The target is an MBL fold metallo-hydrolase from Corynebacterium.

Target sequence: MHNRRFNPVLVTSPVRTRSDLFGALANVLYPAERRAPTNLDGLADLLRETRVRRVIVSHWELNDDDSRQLSRVFKDVGVELVR

Starting nanobody, numbered sequentially like the target: QVQLVESGGGLVQAGDSLRLSCAASGRTSGIHATAWFRQAPGKEREFVAAIIFIDGSTYYADSVRGRFTISKDNAKNTVNLRMNSLKSEDTAIYYCAAIVEGVIVNIDPEKYYQYWGQGTQVTVSS

Predicted complex (target, then binder):
């Protein structure tokens, strides 16, 4: 596993579900054989392991509850989310 | 369909300043980022600077950090590269490029840019 900074990550496609975000991030930050996270703890692990500093999402279309929970994960791990 | 046209290149002396402009036309509302790349004779094309439109953040190659400034002029719909303290090593064809779609990790790989201008020559004489 290479210890590489990925910054920024820019997602131009719509994010309508948690899975959209998890899939987009894993597709570009994980090796091809590694599965995307399926929950918030897995997202936090992805963000810590890949050492991304900033994630920019062009079309944030998640409901309020998901938005709050995801924003809290980004804040807790110290990764900037621009939505 | 986006068209990019660079302007502002020329012959200058070391230590001079120069301002390049990248004018976008067509479906410009879909552009998420614009960058400058350059190619010196006999070398691979290399990243110079980029600006992401959503948050205005800017990114620079180490070789130009502190000397070059990328900015967006919303009134003129251009992206500009102000080049100060020019060196002979800055001699190159400068290309403007745009990101319209995809998931991008780091702003500097050429593979993320779907539209490219034809380039403008910058020559820095000593």
């Amino acid at each position: 596993m290479h210890n590489r900074r990925f910054n920024p990550v820019l997602v131009t496609s719509p994010v309508r579900t948690r899975s959209d975000l998890f899939g987009a991030l894993a597709n570009v930050l994980y090796p091809a054989e590694r599965r995307a996270p399926t929950n918030l703890d897995g997202l936090a692990d992805l963000l810590r392991e890949t050492r991304v500093r900033r994630v920019i999402v062009s079309h944030w279309e998640l409901n309020d509850d998901d938005s709050r929970q995801l924003s809290r994960v980004f804040k807790d791990v110290g990764v900037e989310l621009v939505r | 369909q986006v068209q990019l046209v660079e302007s502002g290149g020329g012959l200058v002396q070391a230590g001079d300043s120069l301002r390049l402009s990248c004018a976008a036309s067509g479906r410009t509302s879909g552009i998420h980022a614009t960058a400058w790349f350059r190619q010196a004779p006999g070398k691979e094309r290399e990243f110079v600077a980029a600006i992401i439109f959503i948050d205005g953040s800017t990114y620079y190659a180490d070789s130009v950090r502190g000397r070059f400034t990328i900015s967006k002029d919303n009134a003129k719909n251009t992206v500009n590269l102000r080049m100060n303290s020019l060196k002979s090593e800055d001699t190159a064809i400068y290309y403007c490029a745009a990101i319209v779609e995809g998931v991008i990790v780091n702003i500097d790989p050429e593979k993320y840019y779907q539209y490219w201008g034809q380039g403008t020559q910058v020559t820095v004489s000593s």

All structures and shifts in binding described here come from computation, not from experiment.

## Variant 1: G102M and N106Y

What happens when two CDR3 residues grow larger? The binder's Gly102 hydrogen-bonds through its backbone to target Thr12, while its Asn106 lies against target Phe6 and hydrogen-bonds to the backbone of Asn7 and Pro8.

Prediction: The variant is far inferior to the starting design by the score, and no reliable pose emerges. The added bulk may disrupt the backbone pairing, but neither change can be singled out.

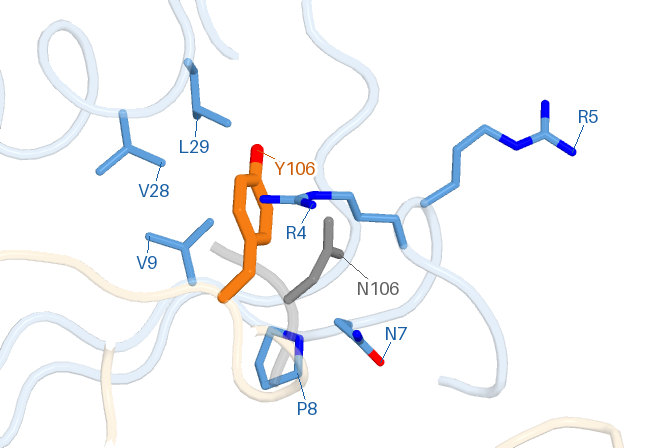
N106Y near target Asn7, Pro8 and Val28, with the old side chain gray, the new one orange and target residues blue. The close-ups each come from a single predicted structure, whose polar contacts are dashed; the text follows the consensus of the predictions, so the two can differ.

## Variant 2: D55Y and I104D

What if CDR2 loses a charge and CDR3 gains one? The binder's Asp55 forms a salt bridge with target Arg54, and its Ile104 meets target Leu10 through both packing and a backbone hydrogen bond.

Prediction: Predicted affinity is much lower. Tyr55 rests on target Ile56 and Val82, without the salt bridge. Asp104 shifts to target Val11, Thr12, Ser13 and Ala24, and binder Gly102 loses its backbone-to-backbone bond with Thr12. The loop seems to have slipped out of register.

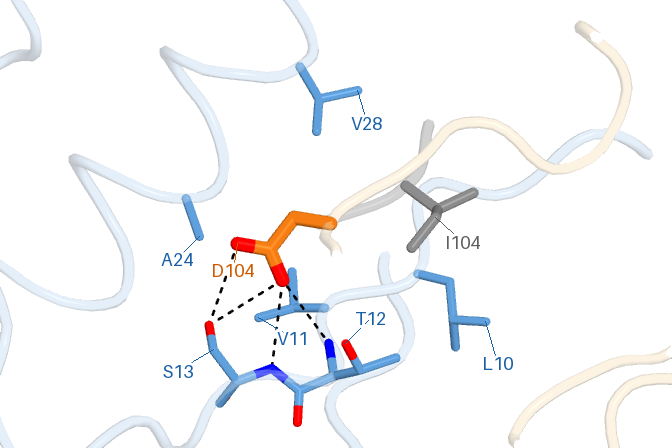
I104D near target Leu10, Thr12 and Ser13, with the old binder overlaid on the new pose.

## Variant 3: D55S and I104L

How do milder changes fare at the same positions? Serine replaces the binder aspartate that pairs with target Arg54, and leucine replaces the isoleucine on target Leu10.

Prediction: The pair is predicted to diminish binding sharply, and the model cannot place the binder with confidence. Serine cannot form a salt bridge, and leucine favors an extended backbone less than isoleucine does. Either could matter.

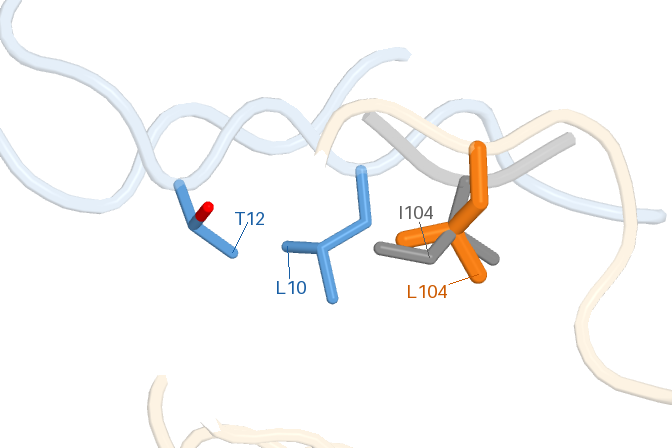
I104L beside target Leu10 and Thr12.

## Variant 4: H32Q and N106M

What do two flexible side chains bring? In CDR1, His32 contacts target Thr12 and hydrogen-bonds to Ser58. The binder's Asn106 holds the target's Phe6 to Pro8 stretch.

Prediction: The predicted effect is strongly negative. Gln32 keeps both contacts, but Met106 only grazes target Asn7 and Pro8, and binder Ile52 leaves Pro8. A long nonpolar side chain may suit position 106 poorly, though it is not tested alone.

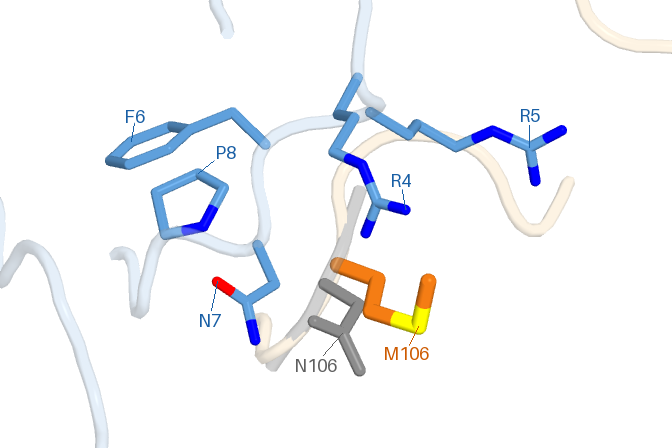
N106M beside target Phe6, Asn7 and Pro8.

## Variant 5: Y59Q

What does the ring at position 59 contribute? This CDR2 tyrosine sits against target Pro8.

Prediction: Predicted affinity is lower. Gln59 merely brushes target Asn7 and Pro8, although binder Ser57 gains a hydrogen bond to target Arg54. Aromatic rings stack well on proline, and glutamine probably cannot supply that surface.

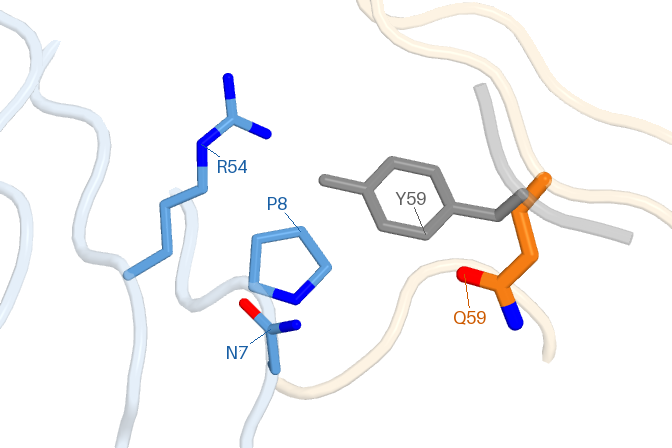
Y59Q among target Asn7, Pro8 and Arg54.

## Variant 6: V105P and N106G

How does a proline-glycine pair behave in CDR3? The binder's Val105 touches target Phe6, Val28 and Leu29, and its Asn106 contacts Phe6 and bonds to the backbone of Asn7 and Pro8.

Prediction: The variant is superior by the score and becomes the running best. Pro105 retains only target Val28, Gly106 hardly reaches Asn7 and Pro8, and binder Asp108 gains a hydrogen bond to Asn7. The thinner contacts do not explain the gain. Rigid proline followed by pliable glycine may favor a turn that fits here.

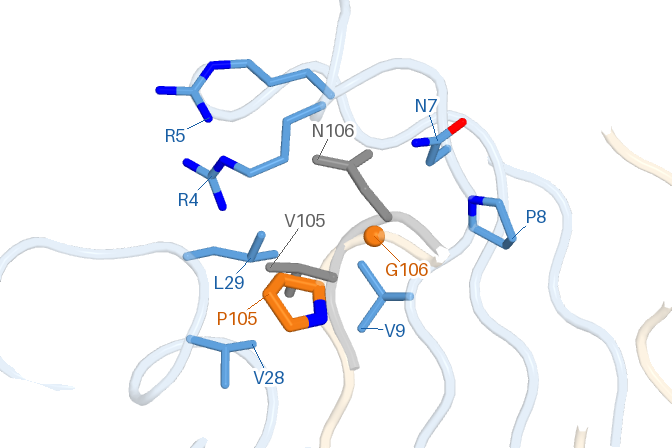
V105P and N106G near target Asn7, Pro8, Val28 and Leu29.

## Variant 7: D55H and S57K

What if CDR2 becomes more basic? In the running best, Asp55 pairs with target Arg54 and touches Val82, while binder Ser57 hydrogen-bonds to the same arginine.

Prediction: These changes are predicted to diminish binding greatly, leaving no dependable pose. Removing the acid and placing a lysine near the arginine plausibly turns attraction into repulsion.

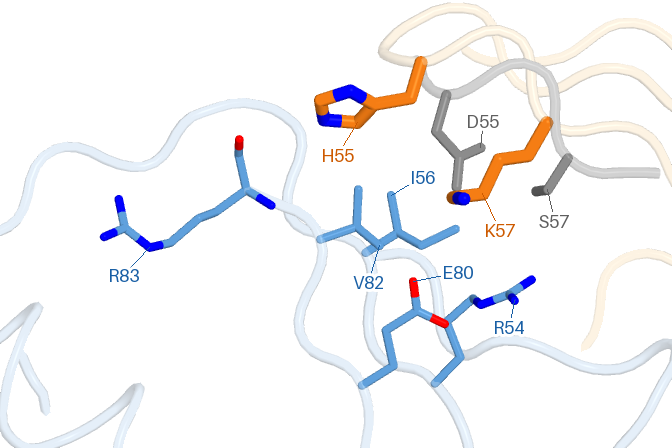
D55H and S57K near target Arg54, Ile56 and Val82.

## Variant 8: I52P and P109Y

What follows when CDR2 gains a proline and CDR3 loses one? The binder's Ile52 leans on target Ile56, while its Pro109 has no lasting target contact.

Prediction: The predicted effect is negative. Pro52 still meets target Ile56, and Tyr109 finds no steady partner. Packing against target Leu10 passes from binder Ile104 to Ile99. Proline may distort CDR2, but the two changes cannot be separated.

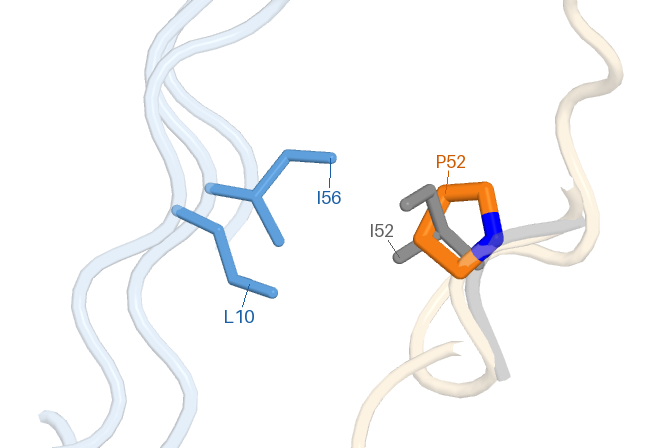
I52P beside target Leu10 and Ile56.

## Variant 9: I107L

What difference does moving a side-chain branch make? Ile107 in CDR3 rests against target Asn7 and Pro8.

Prediction: The change is predicted to boost binding, and Leu107 joins Pro105 and Gly106 in the running best. It packs against target Pro8 alone, so no added contact accounts for the gain. With its branch farther from the backbone, leucine may fit the loop more easily.

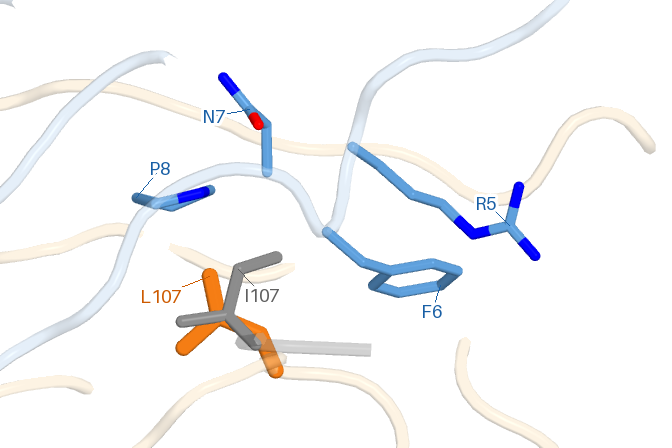
I107L beside target Phe6, Asn7 and Pro8.

## Variant 10: A33P and D108Y

How much do two peripheral residues matter? Ala33 in CDR1 just skims target Leu10, and Asp108 in CDR3 has no stable contact in the current model.

Prediction: Predicted affinity is far lower. Pro33 still skims Leu10 and Tyr108 scarcely reaches target Asn7. Binder Leu107 gains a backbone hydrogen bond to Asn7, but His32 comes away from target Thr12. Proline may displace that histidine, and losing an acid near the target's arginine-rich N-terminus could also hurt.

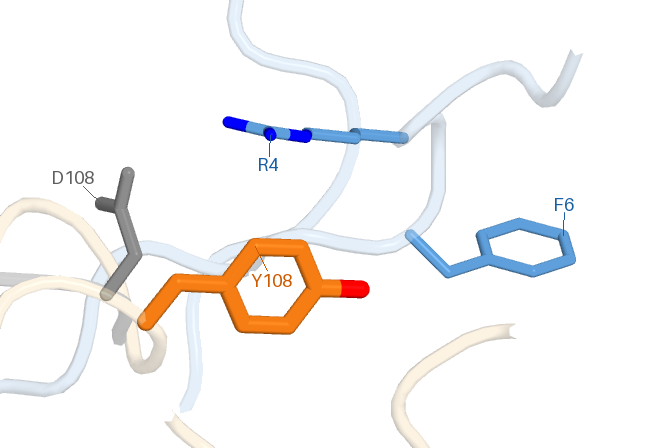
D108Y near target Arg4 and Phe6.

## Variant 11: Y59V and V103I

What if one side chain shrinks while another grows? The binder's Tyr59 now both covers target Pro8 and hydrogen-bonds to Arg54. Its Val103 nestles among target Val11, Ala24 and Val28.

Prediction: By the score, this variant is inferior. Val59 makes only glancing contact with target Phe6, Asn7 and Pro8, and Ile103 keeps Ala24 and Val28 but loses Val11. Losing the ring could suffice, as in variant 5, so the isoleucine's share is uncertain.

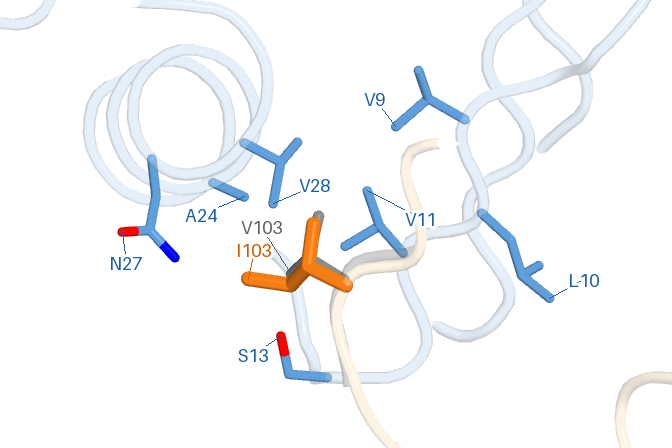
V103I among target Val11, Ala24 and Val28.

## Variant 12: I52Q

How does a polar residue fare at position 52? The binder's isoleucine there contacts Ile56 on a target strand.

Prediction: Glutamine is predicted to diminish binding. It still touches target Ile56 but gains no hydrogen bond. An amide against a hydrocarbon surface probably gives up water for little return.

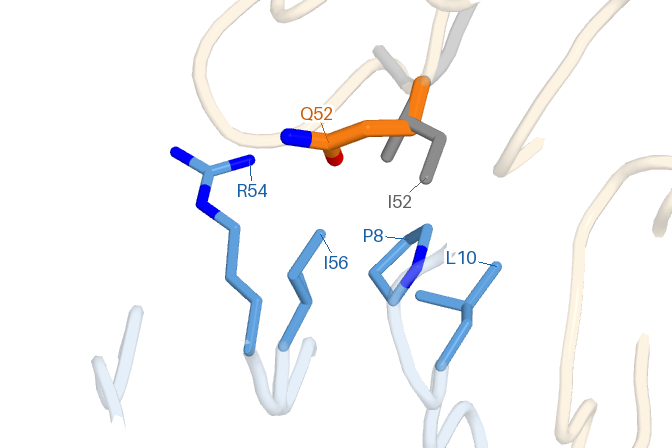
I52Q near target Pro8, Leu10 and Ile56.

## Variant 13: I54V and Y59R

What comes of trimming one CDR2 residue and charging another? The binder's Ile54 lies on target Ile56 and Ser58, and its Tyr59 engages target Pro8 and Arg54.

Prediction: The predicted effect is negative. Val54 preserves both contacts, whereas Arg59 moves to target Asn7 and gives up both of tyrosine's partners. That loss, with a positive charge near target arginines, is the likelier cause.

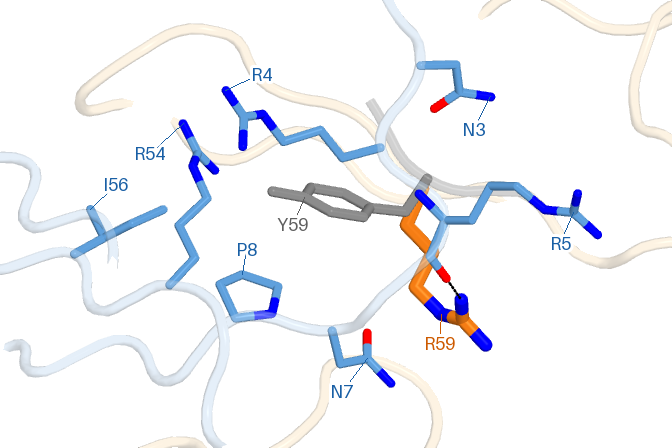
Y59R near target Asn7, Pro8 and Arg54.

## Variant 14: Y59R and G106I

What does the same arginine do alongside a CDR3 change? It again replaces the tyrosine that holds target Pro8 and Arg54, while isoleucine replaces a glycine that only grazes Pro8.

Prediction: The variant is far inferior by the score. Arg59 barely reaches target Arg4 and Asn7, and Ile106 adds no real packing. The drop exceeds that of variant 13, hinting that a branched, nonpolar residue at 106 carries its own cost.

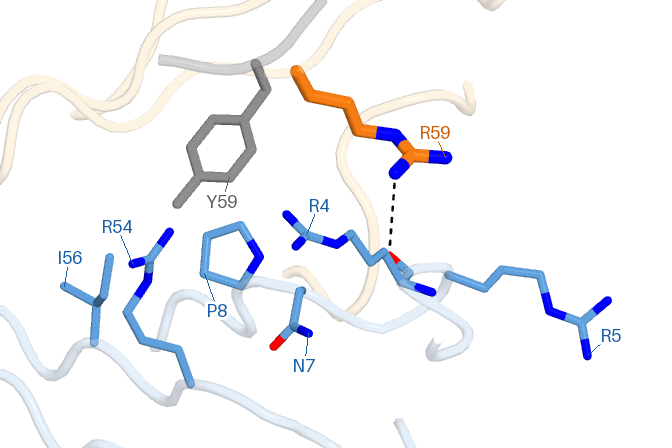
Y59R near target Arg4, Asn7 and Pro8.

## Variant 15: G106E

What does an acid do at position 106? The binder's glycine there has only slight contact with target Pro8.

Prediction: Predicted affinity is essentially unchanged, and the running best keeps glycine. Glu106 brushes target Asn7 and Pro8, while binder Ile54 loses contact with target Ile56. Glycine is apparently not essential, perhaps because a polar side chain can remain in water.

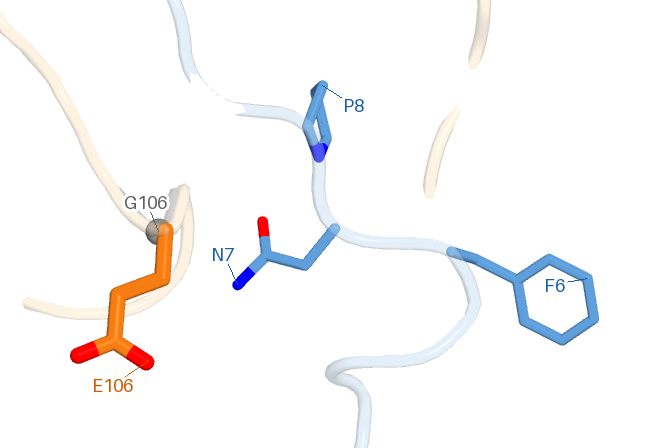
G106E beside target Phe6, Asn7 and Pro8.

## Variant 16: E101K and P109E

What happens when CDR3's charges are rearranged? The binder's Glu101 lightly touches target Thr12, and its Pro109 has no steady partner.

Prediction: The pair is predicted to boost binding, and both changes enter the running best. Lys101 still just grazes Thr12, Glu109 has no lasting contact, and binder Ile104 stops packing on target Leu10. The contacts leave the gain unexplained, though longer-range electrostatics or loop shape may contribute.

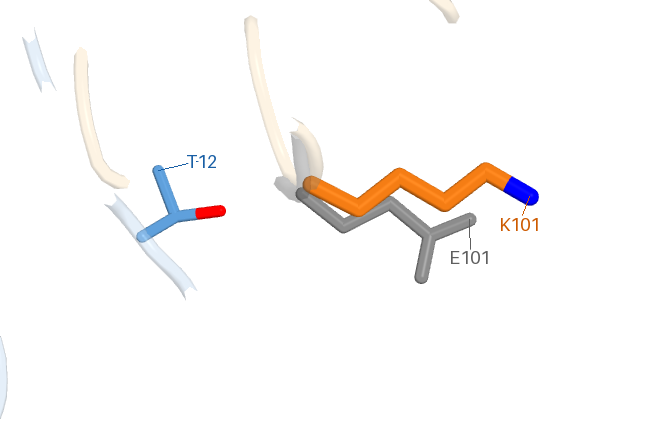
E101K beside target Thr12.

## What the predictions favor

The best design overall is variant 16, which carries E101K, V105P, N106G, I107L and P109E. Its modelled interface is confident, and its predicted affinity is far higher than that of the starting design.

Final sequence: QVQLVESGGGLVQAGDSLRLSCAASGRTSGIHATAWFRQAPGKEREFVAAIIFIDGSTYYADSVRGRFTISKDNAKNTVNLRMNSLKSEDTAIYYCAAIVKGVIPGLDEEKYYQYWGQGTQVTVSS

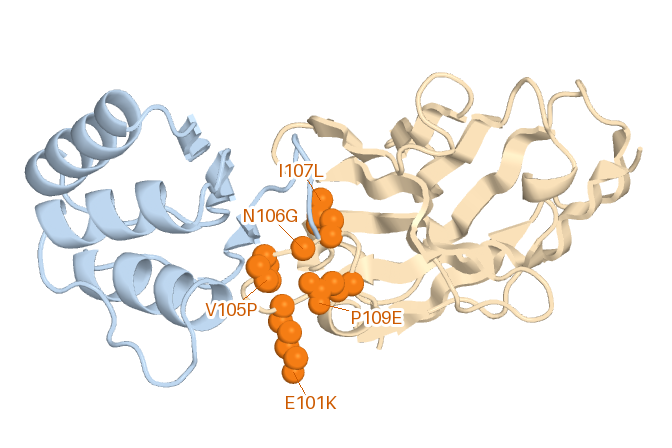
The final complex, with the target pale blue, the binder pale orange and side chains that differ from the start as orange spheres.

The predictions favor a CDR3 that pairs backbone to backbone with the target, Gly102 with Thr12 and Ile104 with Leu10. Between them, a compact nonpolar side chain at 103 covers target Val11, Ala24 and Val28. Pro105 followed by glycine or glutamate suits the next stretch, with Leu107 on target Pro8. In the final model, binder Asp108 forms a salt bridge with target Arg4 and touches Met1.

In CDR2, they favor hydrophobic isoleucines at 52 and 54 against target Ile56 and Ser58, an acid at 55 for target Arg54, and a tyrosine at 59 that covers target Phe6 and Pro8 while hydrogen-bonding to Arg54. In CDR1, His32 supplies a hydrogen bond to target Ser58.

The clearest changes to avoid are glutamine at 52 and loss of the ring at 59, each tested alone. Paired changes also argue against removing the acids at 55 and 108, adding positive charge near target Arg54, altering the backbone-pairing residues, putting proline at 33 or 52, and placing bulky nonpolar side chains at 106.